# Substitutions in a minibinder against PurS

The target is the bacterial phosphoribosylformylglycinamidine synthase subunit PurS.

Target sequence: MKVRILVSFKDSVLDPQGQTVKNALHTMGYAAVKDVRQGKVFELDLEGATKKEAETLVPEIARRVLANPIIEKFDWEILKGRQGSSP

Starting binder sequence: NLKLKLLEKKAEREALKEVSEKAEQENADFINQLRRLAAKAEKAGDKKLARILKSAVKDGEINAKAFVKQQKALLKEIDEEIEELEEEHH

The two are predicted to dock like this:
């Protein structure tokens, strides 16, 4: 099973690179872009994990290792259609 | 349990410092990329693009200072909480 974990700053935290990108896009004439938030993506290969096991394991890994609980948040999803993985 | 709470706060402080320093470095790297692109645009004679990229560099430097200020304030709050817990634990 493959999962994707997105880690980004919490809404209350200044994202300096995101703000820099937003300002650059605005200056270039992309006025419709009102905000930019950058994130990190982790893709985990959970060999042999069930969906129920992933629902417990993934948030634990994200909270303990991948995302800082003070300034970061995370979302995750199971990657469908990547099961063309025969050995 | 005050001992567990103190250990957790000290761990939170170290983790916040590490994440903050990494975010500062990533933004600094991006700003340097913008500087290089601005110089390339200037050398190519694209004055409009060069001005846009130089403006983005300036904004990035402002954002970097604001981020440092916010992170210092968060660290100060955690240090105050640790100090309070240490006084209660004694």
């Amino acid at each position: 099973m493959k999962v994707r974990i997105l880690v980004s700053f919490k809404d209350s935290v200044l994202d300096p690179q995101g703000q820099t990108v937003k300002n650059a896009l605005h200056t270039m004439g992309y006025a419709a872009v009102k905000d930019v938030r950058q994130g990190k993506v982790f893709e985990l290969d959970l060999e042999g994990a069930t969906k129920k096991e992933a629902e417990t394991l993934v948030p634990e890994i994200a909270r303990r290792v991948l995302a800082n609980p003070i300034i970061e948040k995370f979302d995750w999803e199971i990657l469908k259609g990547r099961q063309g993985s025969s050995p | 349990n005050l001992k567990l709470k103190l250990l957790e706060k000290k761990a939170e402080r170290e983790a916040l410092k590490e994440v903050s320093e990494k975010a500062e470095q990533e933004n600094a790297d991006f700003i340097n990329q913008l500087r290089r692109l601005a110089a390339k645009a200037e050398k190519a004679g694209d004055k409009k693009l060069a001005r846009i990229l130089k403006s983005a560099v300036k904004d990035g430097e402002i954002n970097a200072k604001a981020f440092v200020k916010q992170q210092k304030a968060l660290l100060k709050e955690i240090d105050e909480e640790i100090e309070e817990l240490e006084e209660e634990h004694h």

All structures and outcomes here are computed predictions, and none rests on a binding measurement.

## Round 1: p.Gly60Ala

The substitution p.Gly60Ala, in binder helix 2, ranks higher than the starting design and becomes the running best. Glycine only grazes target Thr20, whereas alanine rests against it. The added methyl group plausibly fills a small gap and steadies the helix. Elsewhere, binder Asp59 trades packing for a hydrogen bond with target Asn23, the backbone of binder Glu26 bonds to target Gln17, and binder Gln71 meets target Ile71. Packing against target Ala24 and Leu14 is lost.

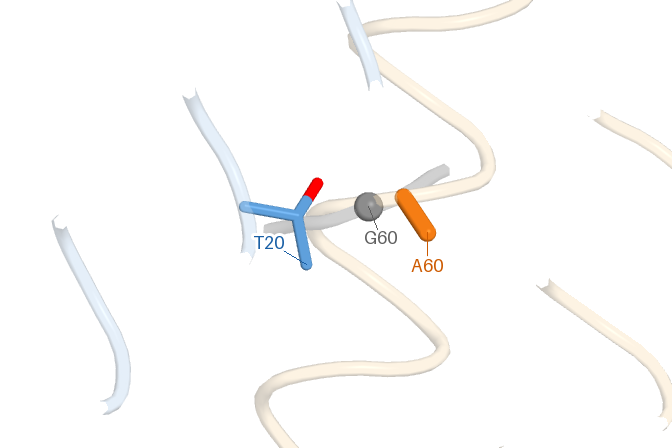
Close-up of p.Gly60Ala beside target Thr20, with the old side chain gray, the new one orange and the target blue. Here and below, any dashes link polar atoms that lie close in one sampled model; the text follows the consensus of the predictions, so the two can differ.

## Round 2: p.Glu12Val

In helix 1, p.Glu12Val ranks far lower than the running best and is discarded. The glutamate lies against target Ile70, but with valine the binder cannot be placed reliably. A hydrophobic side chain might seem to suit isoleucine, yet valine may be too short, and its branched shape is less favorable in a helix.

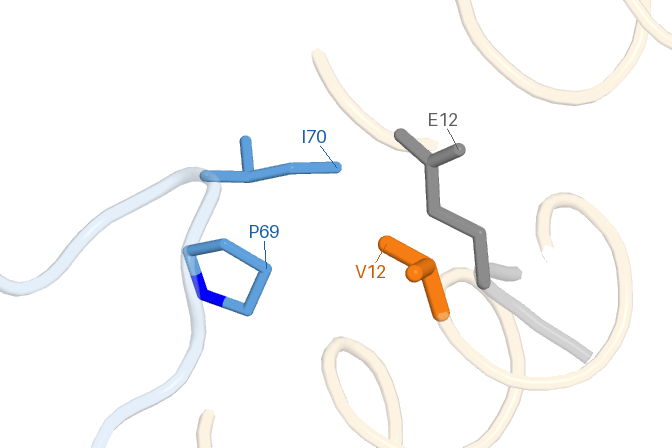
Binder p.Glu12Val with target Pro69 and Ile70.

## Round 3: p.Leu34Lys

The helix 1 substitution p.Leu34Lys is predicted to be severely damaging and is not kept. Leucine makes only marginal contact with target Thr20, which does not explain why the variant has no dependable binding mode. One possibility is that the leucine supports the binder's own fold in a way that a charged residue cannot.

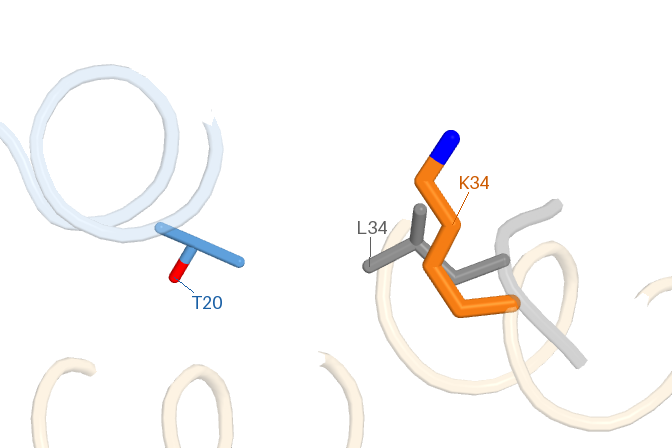
Binder p.Leu34Lys near target Thr20.

## Round 4: p.Ala64Ile

With p.Ala64Ile in helix 2, the design ranks about level with the running best, which stays unchanged. Both side chains merely brush target Pro16, so the extra hydrophobic bulk finds little to cover. Binder Phe67 regains target Leu14, while binder Lys22 approaches the like charge of target Lys40.

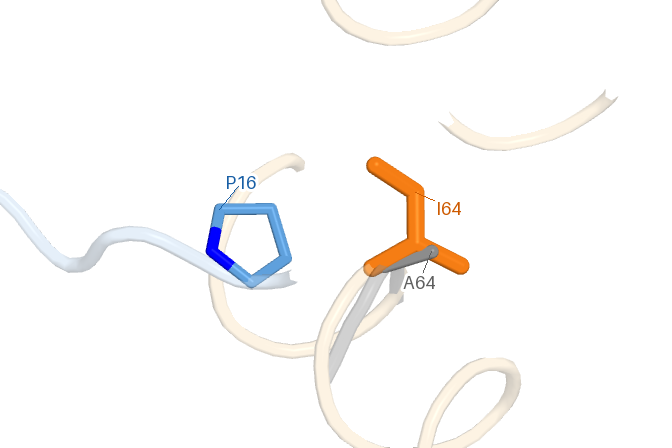
Binder p.Ala64Ile beside target Pro16.

## Round 5: p.Asn27Tyr

The p.Asn27Tyr variant ranks much worse than the running best and is dropped. From helix 1, the asparagine sits against target Pro16 and hydrogen-bonds to target Gln17. Tyrosine yields no convincing complex, suggesting that its ring is too large for a site occupied by a compact polar amide.

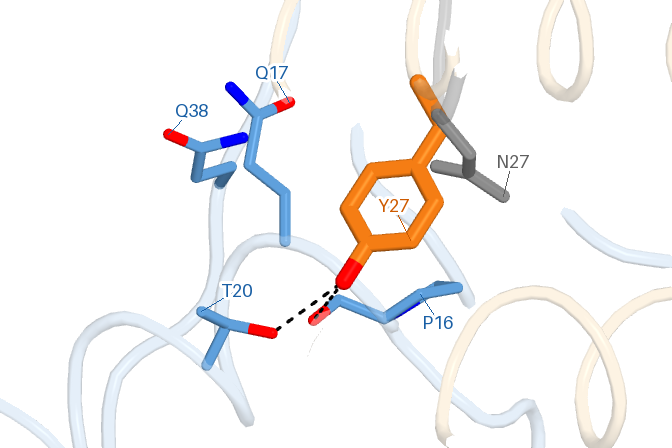
Binder p.Asn27Tyr among target Pro16, Gln17, Thr20 and Gln38.

## Round 6: p.Ala64Tyr/p.Ala66Trp

Together, p.Ala64Tyr/p.Ala66Trp rank lower than the running best, so helix 2 keeps both alanines. Despite their size, the tyrosine and tryptophan only skim target Pro16 and Leu14, respectively, as the alanines do. The backbone of binder Ala15 gains a hydrogen bond to target Asn68, but binder Leu16 loses target Ile70 and binder Asn27 loses target Pro16. The rings may shift the binder without adding useful packing.

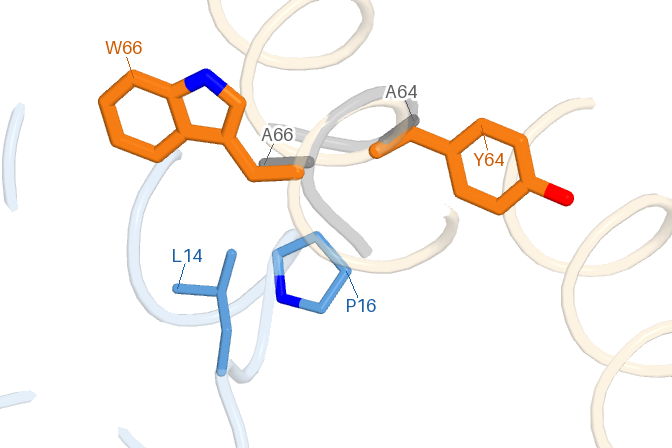
Binder p.Ala64Tyr/p.Ala66Trp with target Leu14 and Pro16.

## Round 7: p.Leu16Phe/p.Leu34Glu/p.Phe67Leu/p.Gln70Ser

The combination p.Leu16Phe/p.Leu34Glu/p.Phe67Leu/p.Gln70Ser is predicted to be highly damaging and is rejected. In the running best, binder Leu16 covers target Ile70 and Ile71, binder Phe67 covers target Phe9 and Pro16, and binder Gln70 hydrogen-bonds to the backbone of target Ser12 and Leu14. The variant reshapes all three and again puts a charge at binder position 34. Its placement is uncertain, and no single substitution can be blamed.

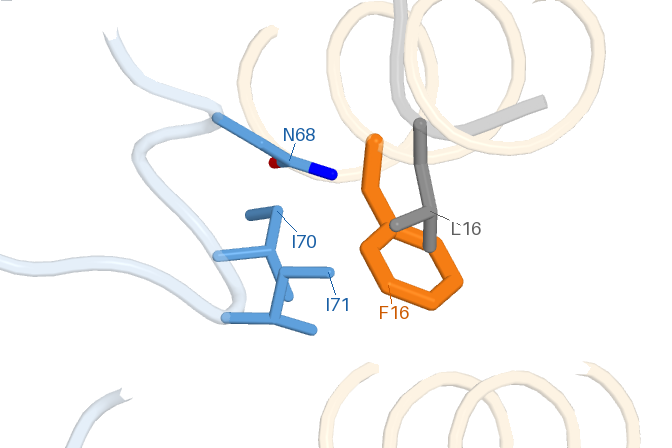
Binder p.Leu16Phe with target Asn68, Ile70 and Ile71.

## Round 8: p.Phe30Asn/p.Ala56Phe

A design carrying p.Phe30Asn/p.Ala56Phe ranks far below the running best and is set aside. Binder Phe30 spans Gln17, Thr20 and Val21 on a target helix, while binder Ala56 scarcely reaches that threonine. No reliable complex emerges after the change. Losing the broad ring on helix 1, crowding helix 2 with a new one, or both could be responsible.

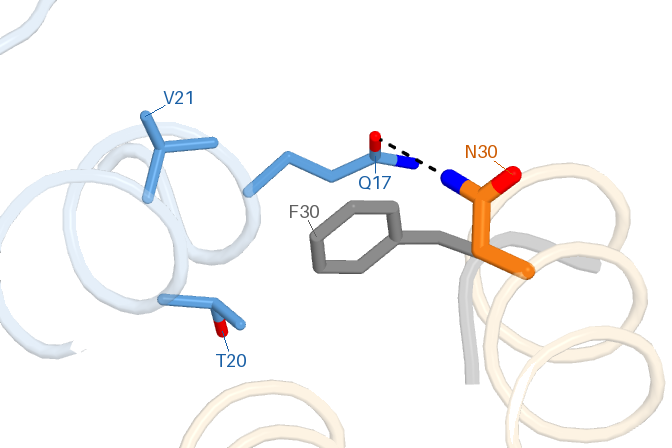
Binder p.Phe30Asn facing target Gln17, Thr20 and Val21.

## Round 9: p.Val19Tyr/p.Asn27Asp/p.Asn63Gln/p.Ala66Glu

With p.Val19Tyr/p.Asn27Asp/p.Asn63Gln/p.Ala66Glu, the design ranks much lower, and the running best stands. Beforehand, binder Val19 fits against target Asn68 and Ile71, and binder Asn27 and Asn63 hydrogen-bond to target Gln17 and Thr20, respectively. Binder Ala66 lies at the fringe, near target Leu14. The variant has no well-defined position on the target, so the effects of added bulk, added negative charge and a longer amide cannot be separated.

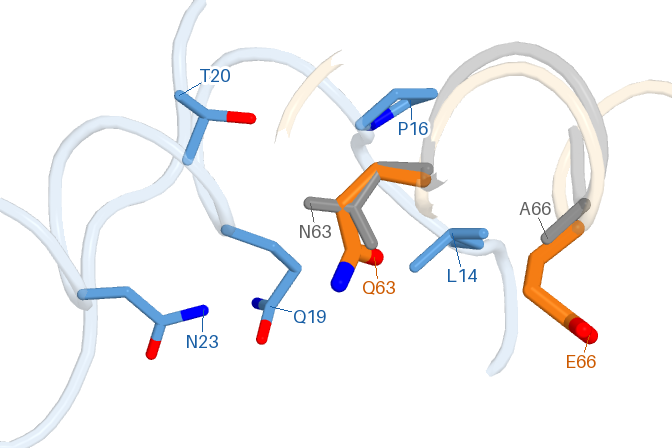
Binder p.Asn63Gln/p.Ala66Glu with target Leu14, Pro16, Gln19, Thr20 and Asn23.

## Round 10: p.Ala66Lys

The substitution p.Ala66Lys is predicted to be tolerated, ranking about the same, and is not carried forward. Lysine reaches from helix 2 to lie against target Leu14, which alanine hardly contacts. Any benefit from this peripheral packing may be offset by the cost of ordering a flexible side chain.

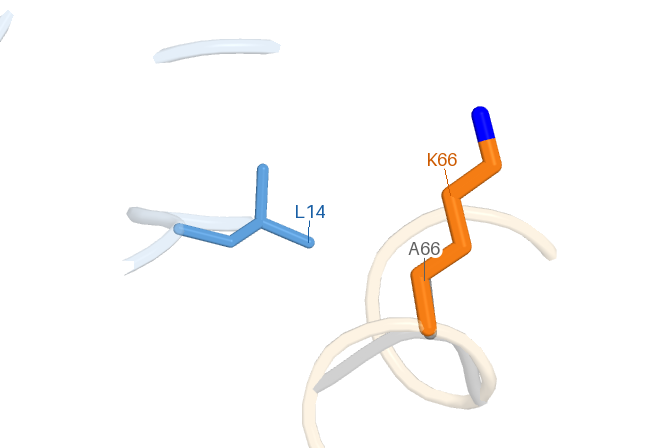
Binder p.Ala66Lys beside target Leu14.

## Round 11: p.Asn27Met/p.Phe30Tyr/p.Leu49Ile/p.Ala60Pro

The set p.Asn27Met/p.Phe30Tyr/p.Leu49Ile/p.Ala60Pro ranks far worse than the running best and is discarded. It removes the amide bonded to target Gln17, adds a hydroxyl to the ring over target Thr20 and Val21, and alters a leucine just within reach of target Met28. No trustworthy arrangement results. Proline is a plausible cause, because it can distort helix 2 where binder Ala60 meets target Thr20, but it is not tested alone.

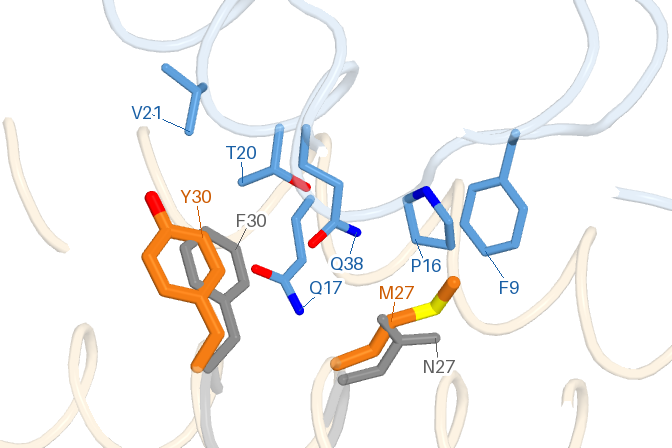
Binder p.Asn27Met/p.Phe30Tyr, laid onto the earlier design's pose, with target Phe9, Pro16, Gln17, Thr20, Val21 and Gln38.

## Round 12: p.Ala56Tyr

On its own, p.Ala56Tyr is predicted to be severely damaging and is not adopted. The alanine lightly touches target Thr20, whereas the tyrosine variant cannot be docked with confidence. There may be too little room for a ring between binder helix 2 and the target helix, which would also fit the phenylalanine result in round 8.

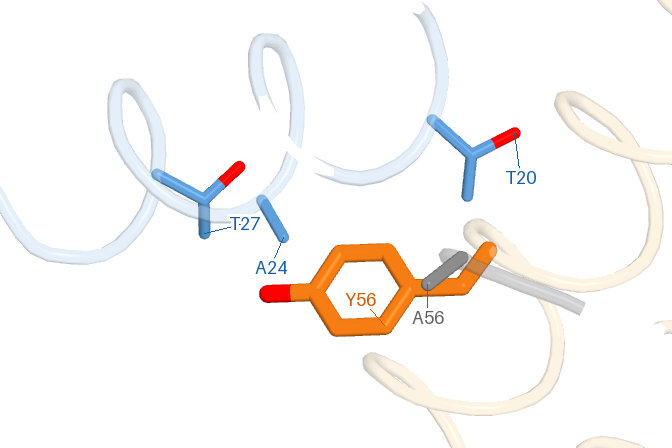
Binder p.Ala56Tyr facing target Thr20, Ala24 and Thr27.

## Round 13: p.Asn63Leu

In helix 2, p.Asn63Leu ranks better and joins the running best. Leucine retains the packing against target Pro16 and Gln19 but gives up the hydrogen bond to target Thr20. Binder Phe67 recovers target Leu14, while binder Asp59 loses its bond to target Asn23 and binder Gln70 loses its packing against target Val13. A nonpolar, helix-favoring side chain beside the proline ring appears to be worth more than the lost polar contacts.

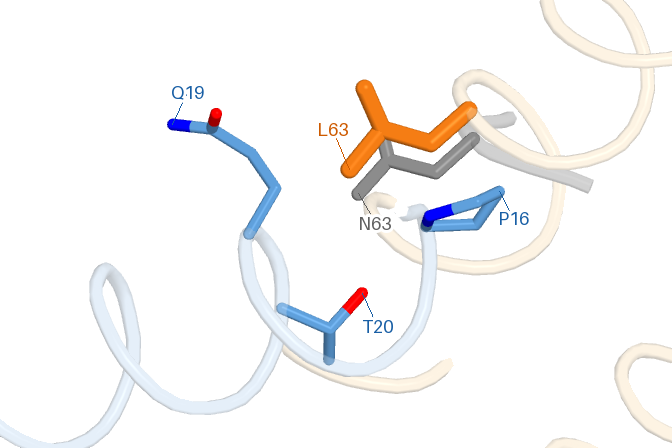
Binder p.Asn63Leu with target Pro16, Gln19 and Thr20.

## Round 14: p.Ala15Gly/p.Lys17Val/p.Val19Thr/p.Glu80Asp

The combination p.Ala15Gly/p.Lys17Val/p.Val19Thr/p.Glu80Asp is predicted to be advantageous, and all four substitutions are carried forward. Binder Thr19, similar in shape to valine, keeps the packing against target Asn68 and Ile71 and adds a hydrogen bond to that asparagine. The backbone of binder Gly15 also bonds to target Asn68, which alanine only grazes, and binder Gln70 regains target Val13. Binder positions 17 and 80 have no persistent target contact before or after. The new bonds from helix 1 to the target loop are a likely explanation, although no substitution is isolated.

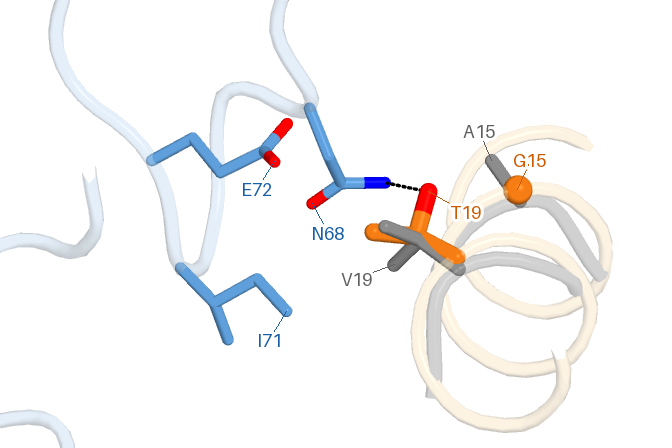
Binder p.Ala15Gly/p.Val19Thr with target Asn68, Ile71 and Glu72.

## Round 15: p.Ile52Val/p.Gln71Met

The helix 2 pair p.Ile52Val/p.Gln71Met ranks higher and gives the new running best. Valine keeps isoleucine's contact with target Met28 but not with target Thr27, and methionine, like glutamine, rests on target Ile71. Binder Gln70 again loses target Val13. These contacts do not account for the gain, though nonpolar methionine may be the better partner for isoleucine.

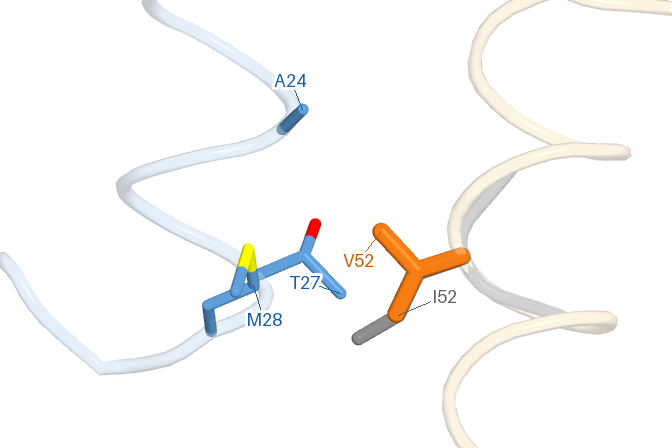
Binder p.Ile52Val near target Ala24, Thr27 and Met28.

## Round 16: p.Lys5Gln/p.Leu74Val

The ranking is essentially unchanged by p.Lys5Gln/p.Leu74Val, and neither substitution is kept. Binder position 5 makes no lasting target contact in either form, and position 74 exchanges a faint contact with target Ile71 for one with target Ile70. Binder Val52 picks up target Ala24 without evident benefit.

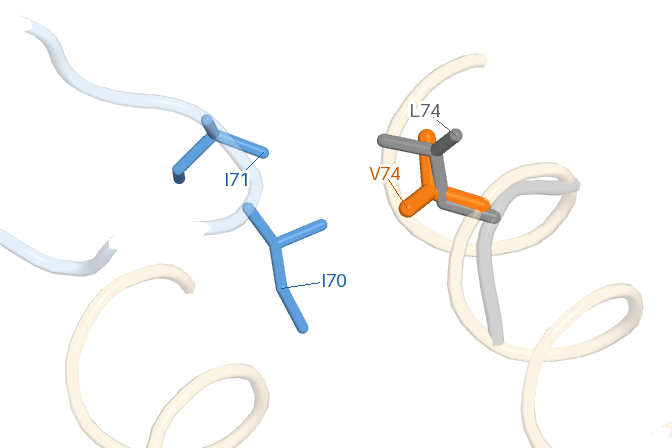
Binder p.Leu74Val near target Ile70 and Ile71.

## Round 17: p.Glu26Asp/p.Phe67Tyr

The p.Glu26Asp/p.Phe67Tyr variant ranks worse than the running best and is dropped. The shorter aspartate preserves the backbone hydrogen bond to target Gln17 but loses glutamate's salt bridge with target Lys40. Tyrosine still covers target Phe9 and Pro16 but no longer target Leu14, perhaps because its hydroxyl fits poorly in this nonpolar patch. Either loss could outweigh the relief of binder Lys22 no longer lying close to target Lys40.

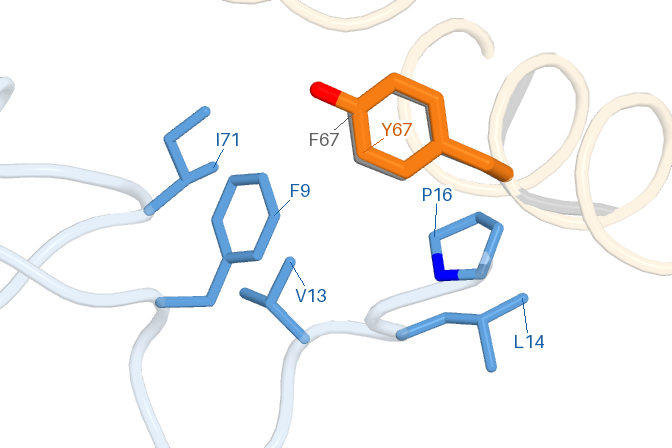
Binder p.Phe67Tyr among target Phe9, Val13, Leu14, Pro16 and Ile71.

## Round 18: p.Gln70Phe

The helix 2 substitution p.Gln70Phe is predicted to be damaging, so glutamine stays. Its hydrogen bonds to the backbone of target Ser12 and Leu14 give way to ring packing against target Val13. Binder Phe67 also loses target Leu14, while binder Val52 gains target Ala24. This loop's backbone seems to need a polar partner, which phenylalanine cannot supply.

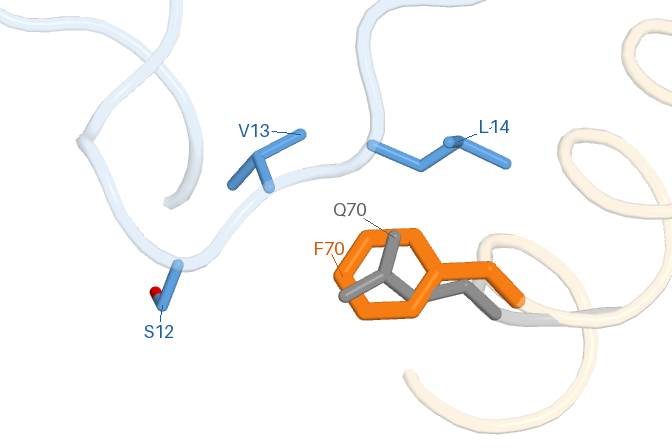
Binder p.Gln70Phe with target Ser12, Val13 and Leu14.

## Round 19: p.Gln33Met

In helix 1, p.Gln33Met is predicted to be tolerated but ranks no higher, leaving the running best as it is. Neither side chain engages the target consistently, which fits the neutral result. Binder Val52 again reaches target Ala24 with no apparent gain.

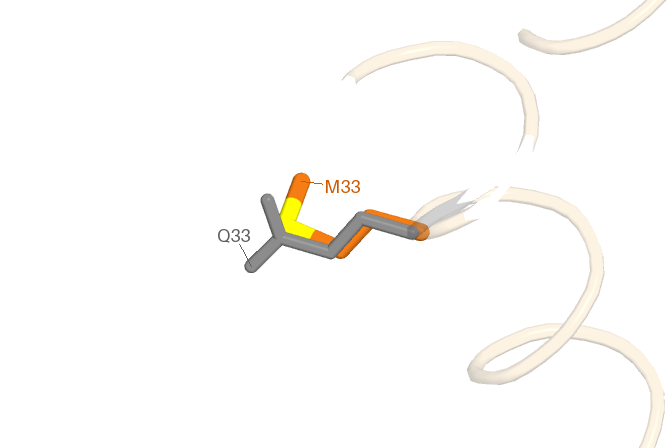
Binder p.Gln33Met, with no target residue close enough to be drawn.

## The overall best design

The best design is that of round 15, which ranks far higher than the start and has a confidently predicted interface. It carries p.Ala15Gly/p.Lys17Val/p.Val19Thr/p.Ile52Val/p.Gly60Ala/p.Asn63Leu/p.Gln71Met/p.Glu80Asp.

Final binder sequence: NLKLKLLEKKAEREGLVETSEKAEQENADFINQLRRLAAKAEKAGDKKLARVLKSAVKDAEILAKAFVKQMKALLKEIDDEIEELEEEHH

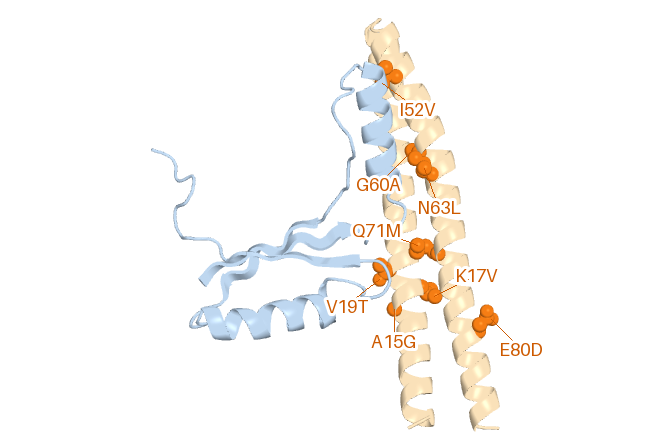
The whole final complex, with the target pale blue, the binder pale orange and side chains that differ from the start as orange spheres.

## What PurS wants from a binder

The predictions favor a nonpolar center, with binder Leu63 and Phe67 over target Leu14 and Pro16, and the ring also reaching target Phe9. Binder Phe30 and the small Ala60 meet target Thr20. Nearby, binder Glu12, Leu16 and Met71 cover the target's Ile70 and Ile71 loop. Of the retained substitutions, only alanine at 60 and leucine at 63 are shown to help individually.

Polar groups are favored where they have specific partners. The clearest case is binder Gln70, whose amide bonds to the backbone of target Ser12 and Leu14. Combined substitutions also support binder Gly15 and Thr19 at target Asn68, and a glutamate at binder position 26, long enough to reach target Lys40.

On the binder, the predictions disfavor tyrosine in place of the compact Asn27 or Ala56, valine at 12, a charge at 34 and phenylalanine at 70. Extra bulk at the marginal positions 64 and 66 is neutral at best.